Client: The target is a bacterial PqqD family protein: MVGLIKKEFERRKGLSPDILRRARPVRNPVVESEAIENGVVLRAPLDSQPRPWLAKLARKMKLPETRTFELEAVGATVWELCDGKRTFGGIADELRKRYKMNRLEAEASLTAFLQTLTQRRLITMLLPKEEKKR
The starting antibody Fv, numbered sequentially along each chain, is: VH: EVKLEESGGGLVQPGGSMKLSCAASGFTSGDITMDWVRQSPEKGLEWVAEIVIYWFLTATNYAESVKGRFTISRDDSRSVVYLQMNNLKPEDTGIYYCTGRRFVYWGQGTTLTVSS VL: DIVLTQSPASLAVSLGQRATISCRASESLLFEGRNWLNWFQQKAGQPPKFLIYAASKLHSGVPARFSGSGSGTDFSLIIHPVEEDDTAVYFCQQTYSNPITFGGGTKLEIK

Predicted structure:
């Protein structure tokens, strides 16, 4: 089980697990957030009103006209921890403490969640800088 | 600061191919729509192609005069937009601009000449 | 395709006077409270410069002597007072529908 999960993690293109663990997720500053009883609502403003053809297409496909995302309590915790200072590993450790998760469970869940946030441009993953001694 | 820089233009014979590149830097938001616009003395400013990403949708749109010959594409990891141009004709001659953030930002242009 | 017809094709204006450039669209450009019309300035040897969007909204950094008006099919770019630096060709553009189209341009010269 553990070895299989490591293999899947290592198959992620272009990044070693060590580099990913040291990456620092940071919230996109244009995303507004509002706490609710059991989570957080994120509002990612569209930079501009979509052109008529795109607006019509989005309605035909029943896409939301505004980018509103609702995160439940665990997701809200991750969102707050994406401060650009904490590493992936640090966030995973905090989830283990708060929610009594084992390391595999925390890292797998965090990976999937951060990938979703990145794909929706709600966060950016800051990669560790390569230290050069020449 | 947002910067767009085109490259890849030059002289090509009719029927030939050329690939233009547009390197983009300084974009900080999720505005990822990019367009190619060309300019010639005969036709003025002429929209050529666009690539639009909205939610999970990716759409490409083309001027009728270039459909089937030109292909716009984007390397999501490198912030570069391409225009592959095949079966070039003399009427494709002009200055090609890449433009972004819904025509707010423009590169300096790259010149394509299609001539025997 | 939406045709944009600019008039006049060229215009000579004295310093300090008013320049008015017209753009007429073959179809309405109004959609959900916005007119999908832009104005651009182009000086010799340079790319187009974005001036006005949504028919009347001034882009950041553009001098206040530029203004836009109109709705639907009839639009105007107004430059008042005209300055030496305003010598250029001016284009309207519609982004209402594909294909995106431009006007033929209006050359402004300072007398």
């Amino acid at each position: 089980m553990v070895g299989l999960i490591k293999k899947e993690f290592e198959r992620r293109k272009g990044l070693s697990p060590d580099i990913l663990r040291r990456a620092r997720p940071v919230r996109n500053p244009v995303v507004e957030s509002e706490a609710i009883e059991n989570g957080v609502v994120l509002r990612a403003p569209l930079d501009s009103q979509p052109r008529p053809w795109l607006a019509k297409l989005a309605r035909k496909m029943k896409l939301p006209e505004t980018r509103t995302f609702e995160l439940e309590a665990v997701g809200a915790t991750v969102w707050e921890l994406c401060d650009g200072k904490r590493t992936f590993g640090g966030i995973a450790d905090e989830l283990r403490k708060r929610y009594k998760m084992n390391r595999l469970e925390a890292e797998a869940s965090l990976t999937a969640f951060l990938q979703t946030l990145t794909q929706r441009r709600l966060i950016t993953m800051l990669l560790p800088k390569e230290e050069k001694k020449r | 600061e947002v910067k767009l820089e085109e490259s890849g233009g030059g002289l090509v014979q009719p029927g030939g191919s050329m690939k233009l590149s547009c390197a983009a830097s300084g974009f900080t938001s999720g505005d990822i729509t990019m367009d190619w616009v060309r300019q010639s003395p005969e036709k003025g400013l002429e929209w050529v192609a666009e690539i639009v990403i909205y939610w999970f949708l990716t759409a490409t749109n083309y001027a009728e005069s270039v459909k089937g010959r030109f292909t716009i594409s984007r390397d999501d990891s490198r912030s570069v937009v391409y225009l592959q141009m095949n079966n070039l004709k003399p009427e494709d001659t002009g200055i090609y601009y890449c433009t972004g953030r819904r025509f707010v930002y423009w590169g300096q242009g790259t010149t394509l000449t299609v001539s025997s | 395709d939406i045709v944009l017809t600019q008039s006049p094709a060229s215009l000579a204006v004295s310093l300090g006077q008013r320049a008015t450039i017209s753009c007429r669209a073959s179809e309405s450009l109004l959609f959900e409270g916005r007119n999908w019309l832009n104005w651009f300035q182009q000086k010799a040897g340079q790319p187009p410069k974005f001036l006005i969007y949504a028919a009347s909204k001034l882009h950041s950094g553009v001098p206040a002597r530029f203004s836009g008006s109109g709705s639907g099919t009839d639009f105007s770019l107004i430059i008042h007072p005209v300055e030496e630096d305003d010598t250029a060709v001016y284009f309207c553009q519609q982004t209402y529908s594909n294909p995106i189209t431009f006007g033929g341009g209006t050359k402004l010269e300072i007398k």

Consultant: All structures and effects here are model predictions, untested by experiment.

Client: How would you classify heavy Arg102 to Gly?

Consultant: As affinity-enhancing, by prediction. The start has no reliable pose, whereas this mutant docks with Gly102, in CDR-H3, grazing target Ser48. Shedding a bulky, charged side chain may let the loop settle. This becomes the running best.

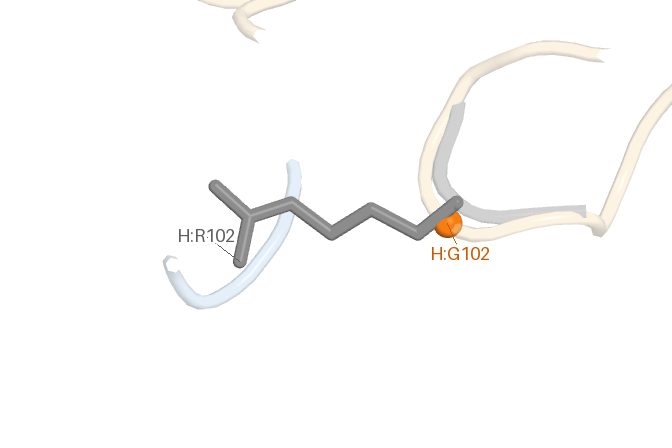
Heavy Arg102 to Gly, with no target residue close enough to draw; close-ups show old side chains gray, new ones orange and target residues blue. Here and below, any dashes link polar atoms that lie close in one sampled model; only those that persist from model to model count as bonds in the text.

Client: Good or bad for binding: heavy Asp35 to Trp, heavy Val52 to Leu and light Tyr96 to Pro?

Consultant: Very bad, the model predicts. Asp35 forms a salt bridge with target Arg51, Val52 packs against target Trp53 and Leu54, and Tyr96 brushes target Pro52. The mutant has no dependable pose. Lost charge pairing and crowding are plausible causes, but the changes can't be separated.

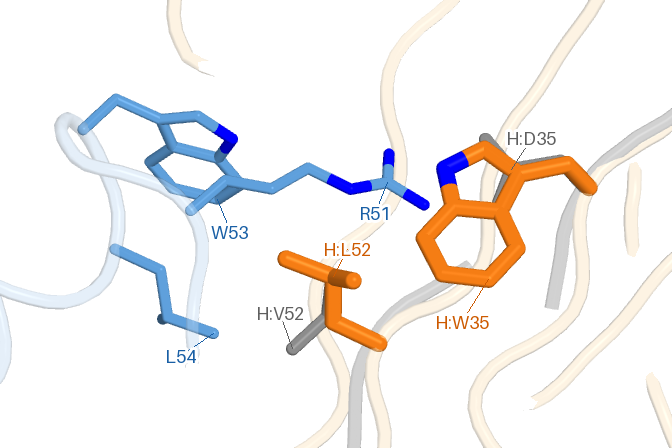
Heavy Val52 to Leu and Asp35 to Trp, beside target Arg51, Trp53 and Leu54.

Client: Would heavy Leu57 to Tyr with light Ser60 to Asn help or hurt?

Consultant: Neither, really, in the prediction. Heavy Leu57 touches only the target's own Leu57, while tyrosine also reaches target Trp53, Leu54 and Met61. However, heavy Thr33 loses its packing against target Arg51, and light position 60 makes no lasting contact either way. The running best stands.

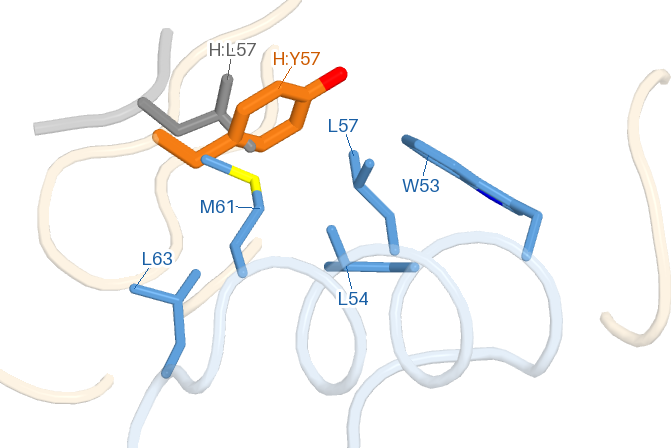
Heavy Leu57 to Tyr, near target Trp53, Leu54, Leu57 and Met61.

Client: What is the impact of heavy Thr33 to Asp, Glu50 to Gln and Ala59 to Thr?

Consultant: Predicted binding strength decreases. Thr33 rests against target Arg51, Glu50 forms a salt bridge with it and hydrogen-bonds to target Trp53, and Ala59 skims that tryptophan. No convincing pose remains. Neutralizing Glu50 may matter, though no change is tested alone.

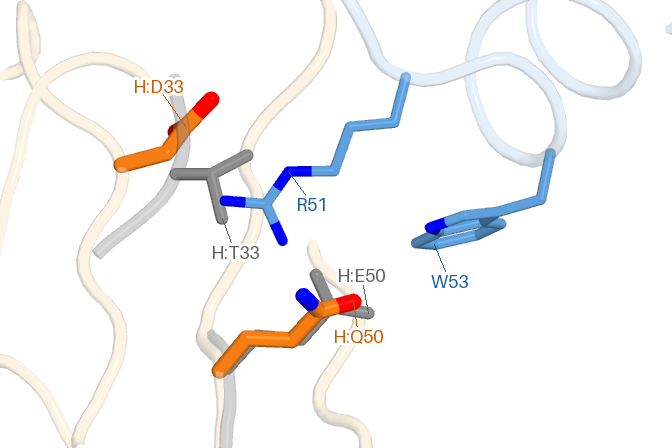
Heavy Glu50 to Gln and Thr33 to Asp, with target Arg51 and Trp53.

Client: Is binding impaired by heavy Gly30 to Leu?

Consultant: No, it's predicted to be preserved. Gly30, in CDR-H1, only grazes target Asp47 and Arg67. With leucine those contacts fade and the pose shifts, suggesting they contribute little. We keep glycine.

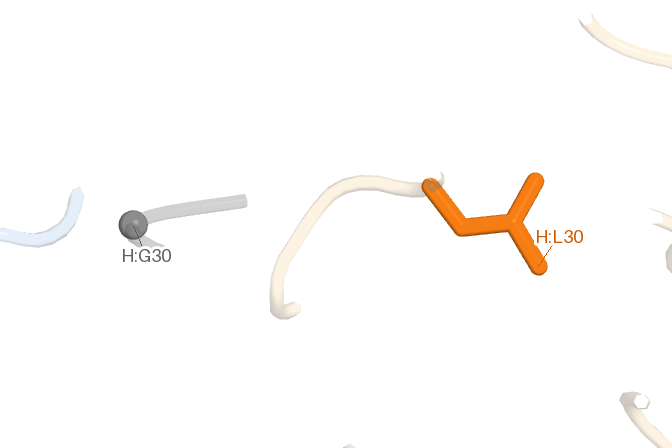
Heavy Gly30 to Leu, with no target residue near enough to show.

Client: How do you classify heavy Tyr54 to Gly, heavy Arg101 to Val and light Tyr96 to Ser?

Consultant: As affinity-reducing in the model. Tyr54, in CDR-H2, lies against target Leu46, Leu54, Ala58 and Leu63 and hydrogen-bonds to the backbone of target Pro64. Arg101 meets target Asp47, and Tyr96 makes only its faint contact. The mutant doesn't dock reliably; stripping the ring from that hydrophobic patch is a likely but unproven cause.

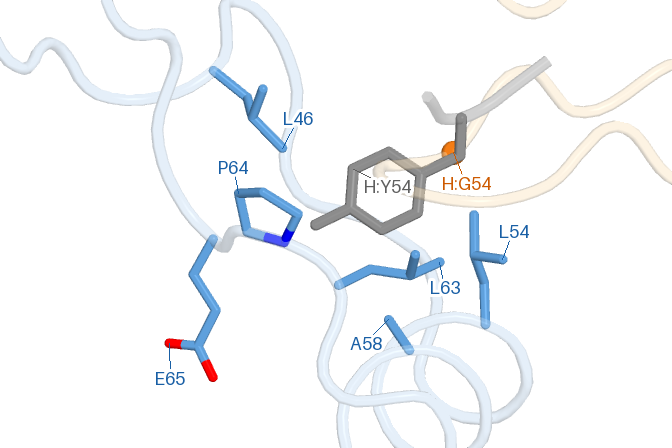
Heavy Tyr54 to Gly, among target Leu46, Leu54, Ala58, Leu63 and Pro64.

Client: Are heavy Gly30 to Ala and Tyr54 to Val good or bad together?

Consultant: Bad, as computed. Again no trustworthy pose emerges. Since position 30 tolerates leucine, suspicion falls on Val54, which is hydrophobic but lacks tyrosine's reach and hydroxyl.

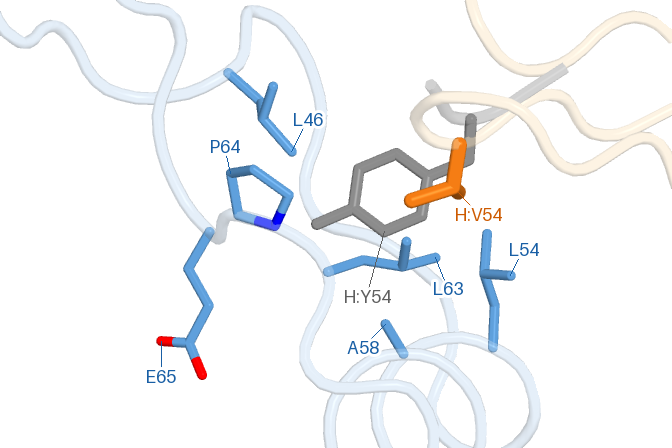
Heavy Tyr54 to Val, facing target Leu46, Leu54, Ala58, Leu63 and Pro64.

Client: Would heavy Leu57 to Tyr, heavy Arg101 to Asp and light Ser60 to Asn help or hurt?

Consultant: Help greatly, the model predicts. Arg101 sits near target Arg121, positive against positive. Aspartate makes that a salt bridge and hydrogen-bonds to target Ser48, with a backbone bond to target Gln49, despite the nearby negative charge of target Asp47.

The pose shifts: heavy Phe27 and Thr28 reach target Gln119, Tyr57 covers target Leu54 and Leu57, and Asn60 engages target Val26, Arg27 and Asn28. The other two changes are neutral as a pair, so Asp101 makes the difference in this combination. All three enter the running best.

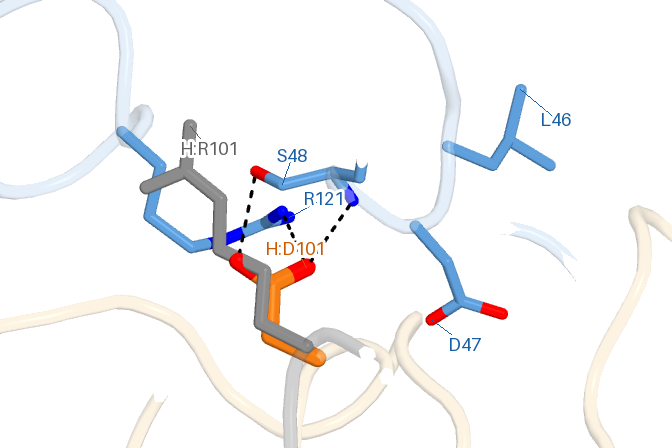
Heavy Arg101 to Asp, near target Asp47, Ser48 and Arg121.

Client: What does light His59 to Ala do to binding strength?

Consultant: Predicted strength is essentially unaffected. Neither side chain at this CDR-L2 position holds a contact with the target. Histidine stays for now.

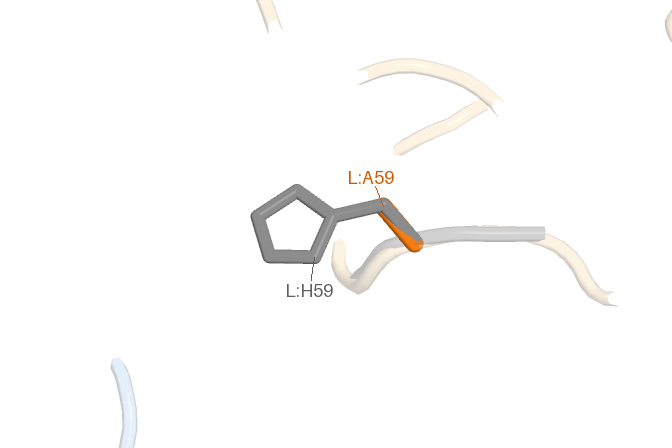
Light His59 to Ala, with no target residue within drawing range.

Client: Does heavy Phe27 to Gln impair binding?

Consultant: Yes, according to the prediction. Phe27 packs against target Gln119 and Arg121. Glutamine keeps the first contact but holds Arg121 only through a backbone hydrogen bond. Heavy Thr28 loses backbone bonds to both, and heavy Asp31 its salt bridge to target Arg67, so the ring may brace CDR-H1.

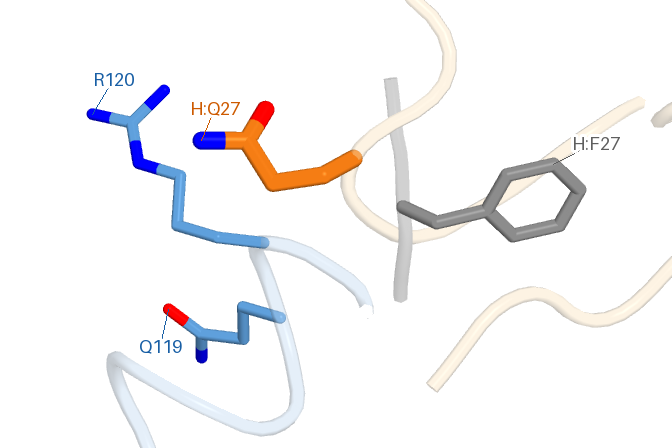
Heavy Phe27 to Gln, beside target Gln119 and Arg120.

Client: How would you classify heavy Thr33 to Leu with light Phe31 to Ile and light Tyr96 to Leu?

Consultant: As strongly affinity-reducing, by prediction. Leu33 reaches target Arg51 but lacks the hydroxyl that bonds Thr33 to target Asp47. Ile31 gives up phenylalanine's packing on target Pro52, which position 96 still just brushes. The same Thr28 and Asp31 links break too. No single change can be blamed.

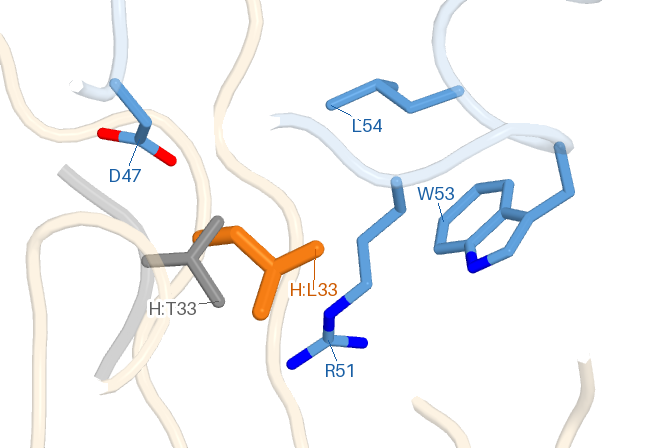
Heavy Thr33 to Leu, with target Asp47, Arg51, Trp53 and Leu54.

Client: Good or bad: heavy Trp55 to Gly, heavy Asp101 to Arg and light Asn60 to Ser?

Consultant: Very bad for predicted binding. Glycine forfeits Trp55's packing against target Leu46, Leu63, Pro64 and Arg67, and its bond to the Pro64 backbone. Arg101 again faces target Arg121, Ser60 loses asparagine's contacts, and the pose shifts. Each loss could contribute.

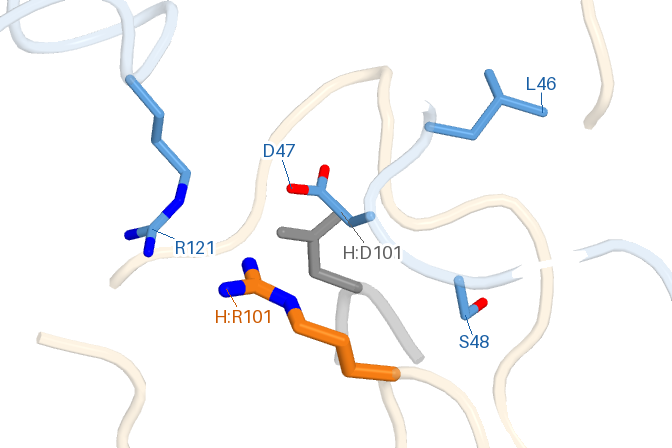
Heavy Asp101 to Arg, near target Asp47, Ser48 and Arg121.

Client: Would heavy Phe56 to Asp with light His59 to Ala help or hurt?

Consultant: Help, in the model. Phe56 rests on target Met61 and Leu63, while Asp56 and Ala59 make no stable contact. Elsewhere, heavy Ile32 gains packing with target Arg121, and light Tyr53 with target Val30. Ala59 alone is neutral, which points to Asp56, though its own contacts don't explain the gain. Both join the running best.

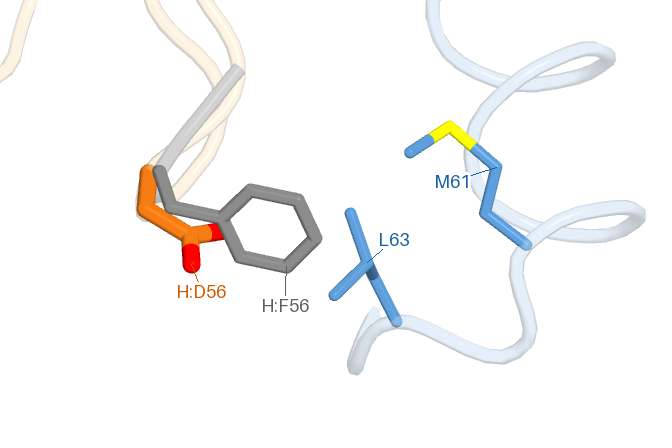
Heavy Phe56 to Asp, beside target Met61 and Leu63.

Client: What is the impact of heavy Trp55 to Tyr?

Consultant: Binding strength is expected to decrease. Tyrosine retains target Leu63 and Pro64, including the hydrogen bond, but loses target Leu46 and Arg67. The salt bridge from heavy Asp31 to Arg67 also goes. Tryptophan's larger ring seems to span this patch better, so it stays.

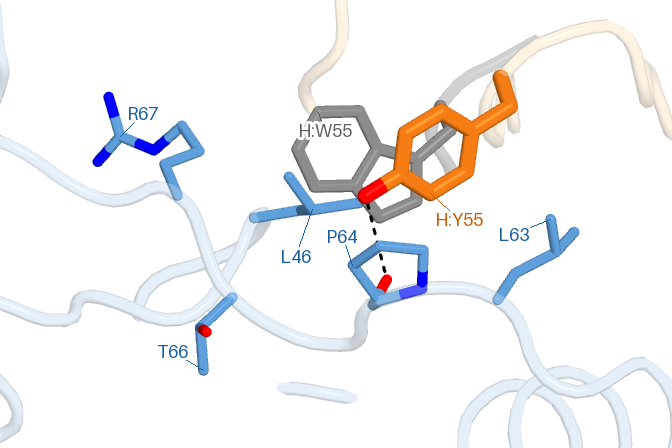
Heavy Trp55 to Tyr, among target Leu46, Leu63, Pro64 and Arg67.

Client: Which design comes out best overall?

Consultant: The one with heavy Asp56, Tyr57, Asp101 and Gly102, plus light Ala59 and Asn60. It has a confident modelled interface and is predicted to bind far better than the start: VH: EVKLEESGGGLVQPGGSMKLSCAASGFTSGDITMDWVRQSPEKGLEWVAEIVIYWDYTATNYAESVKGRFTISRDDSRSVVYLQMNNLKPEDTGIYYCTGDGFVYWGQGTTLTVSS VL: DIVLTQSPASLAVSLGQRATISCRASESLLFEGRNWLNWFQQKAGQPPKFLIYAASKLANGVPARFSGSGSGTDFSLIIHPVEEDDTAVYFCQQTYSNPITFGGGTKLEIK

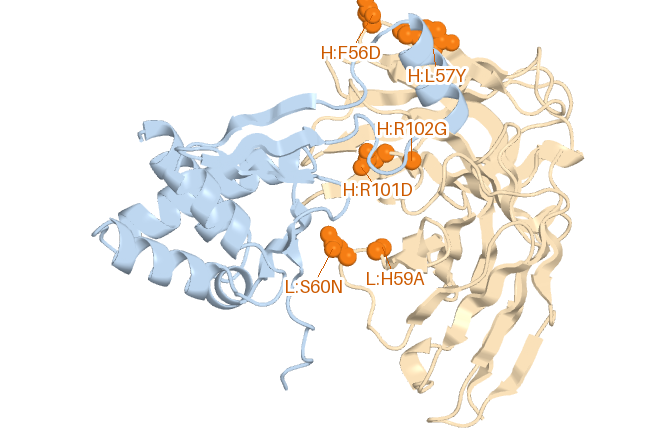
The final complex, target pale blue and binder pale orange, with side chains that differ from the start as orange spheres.

Client: What does this target want from a binder?

Consultant: The predictions favor acids facing its arginines: heavy Asp101 at Arg121, heavy Asp35 and Glu50 at Arg51, and heavy Asp31 at Arg67. They favor large aromatics, heavy Tyr54 and Trp55, on the target's hydrophobic patch around Leu46 and Leu63, with hydrogen bonds to its Pro64 backbone. Heavy Phe27 supplies a ring against target Gln119 and Arg121. With less direct evidence, they support heavy Thr33's hydroxyl at target Asp47 and light Phe31's ring at target Pro52.

They disfavor arginine at heavy 101 or 102 and smaller or nonaromatic replacements at heavy 27, 54 and 55. Not every hydrophobic contact earns its place, though: the best modelled design does without heavy Phe56.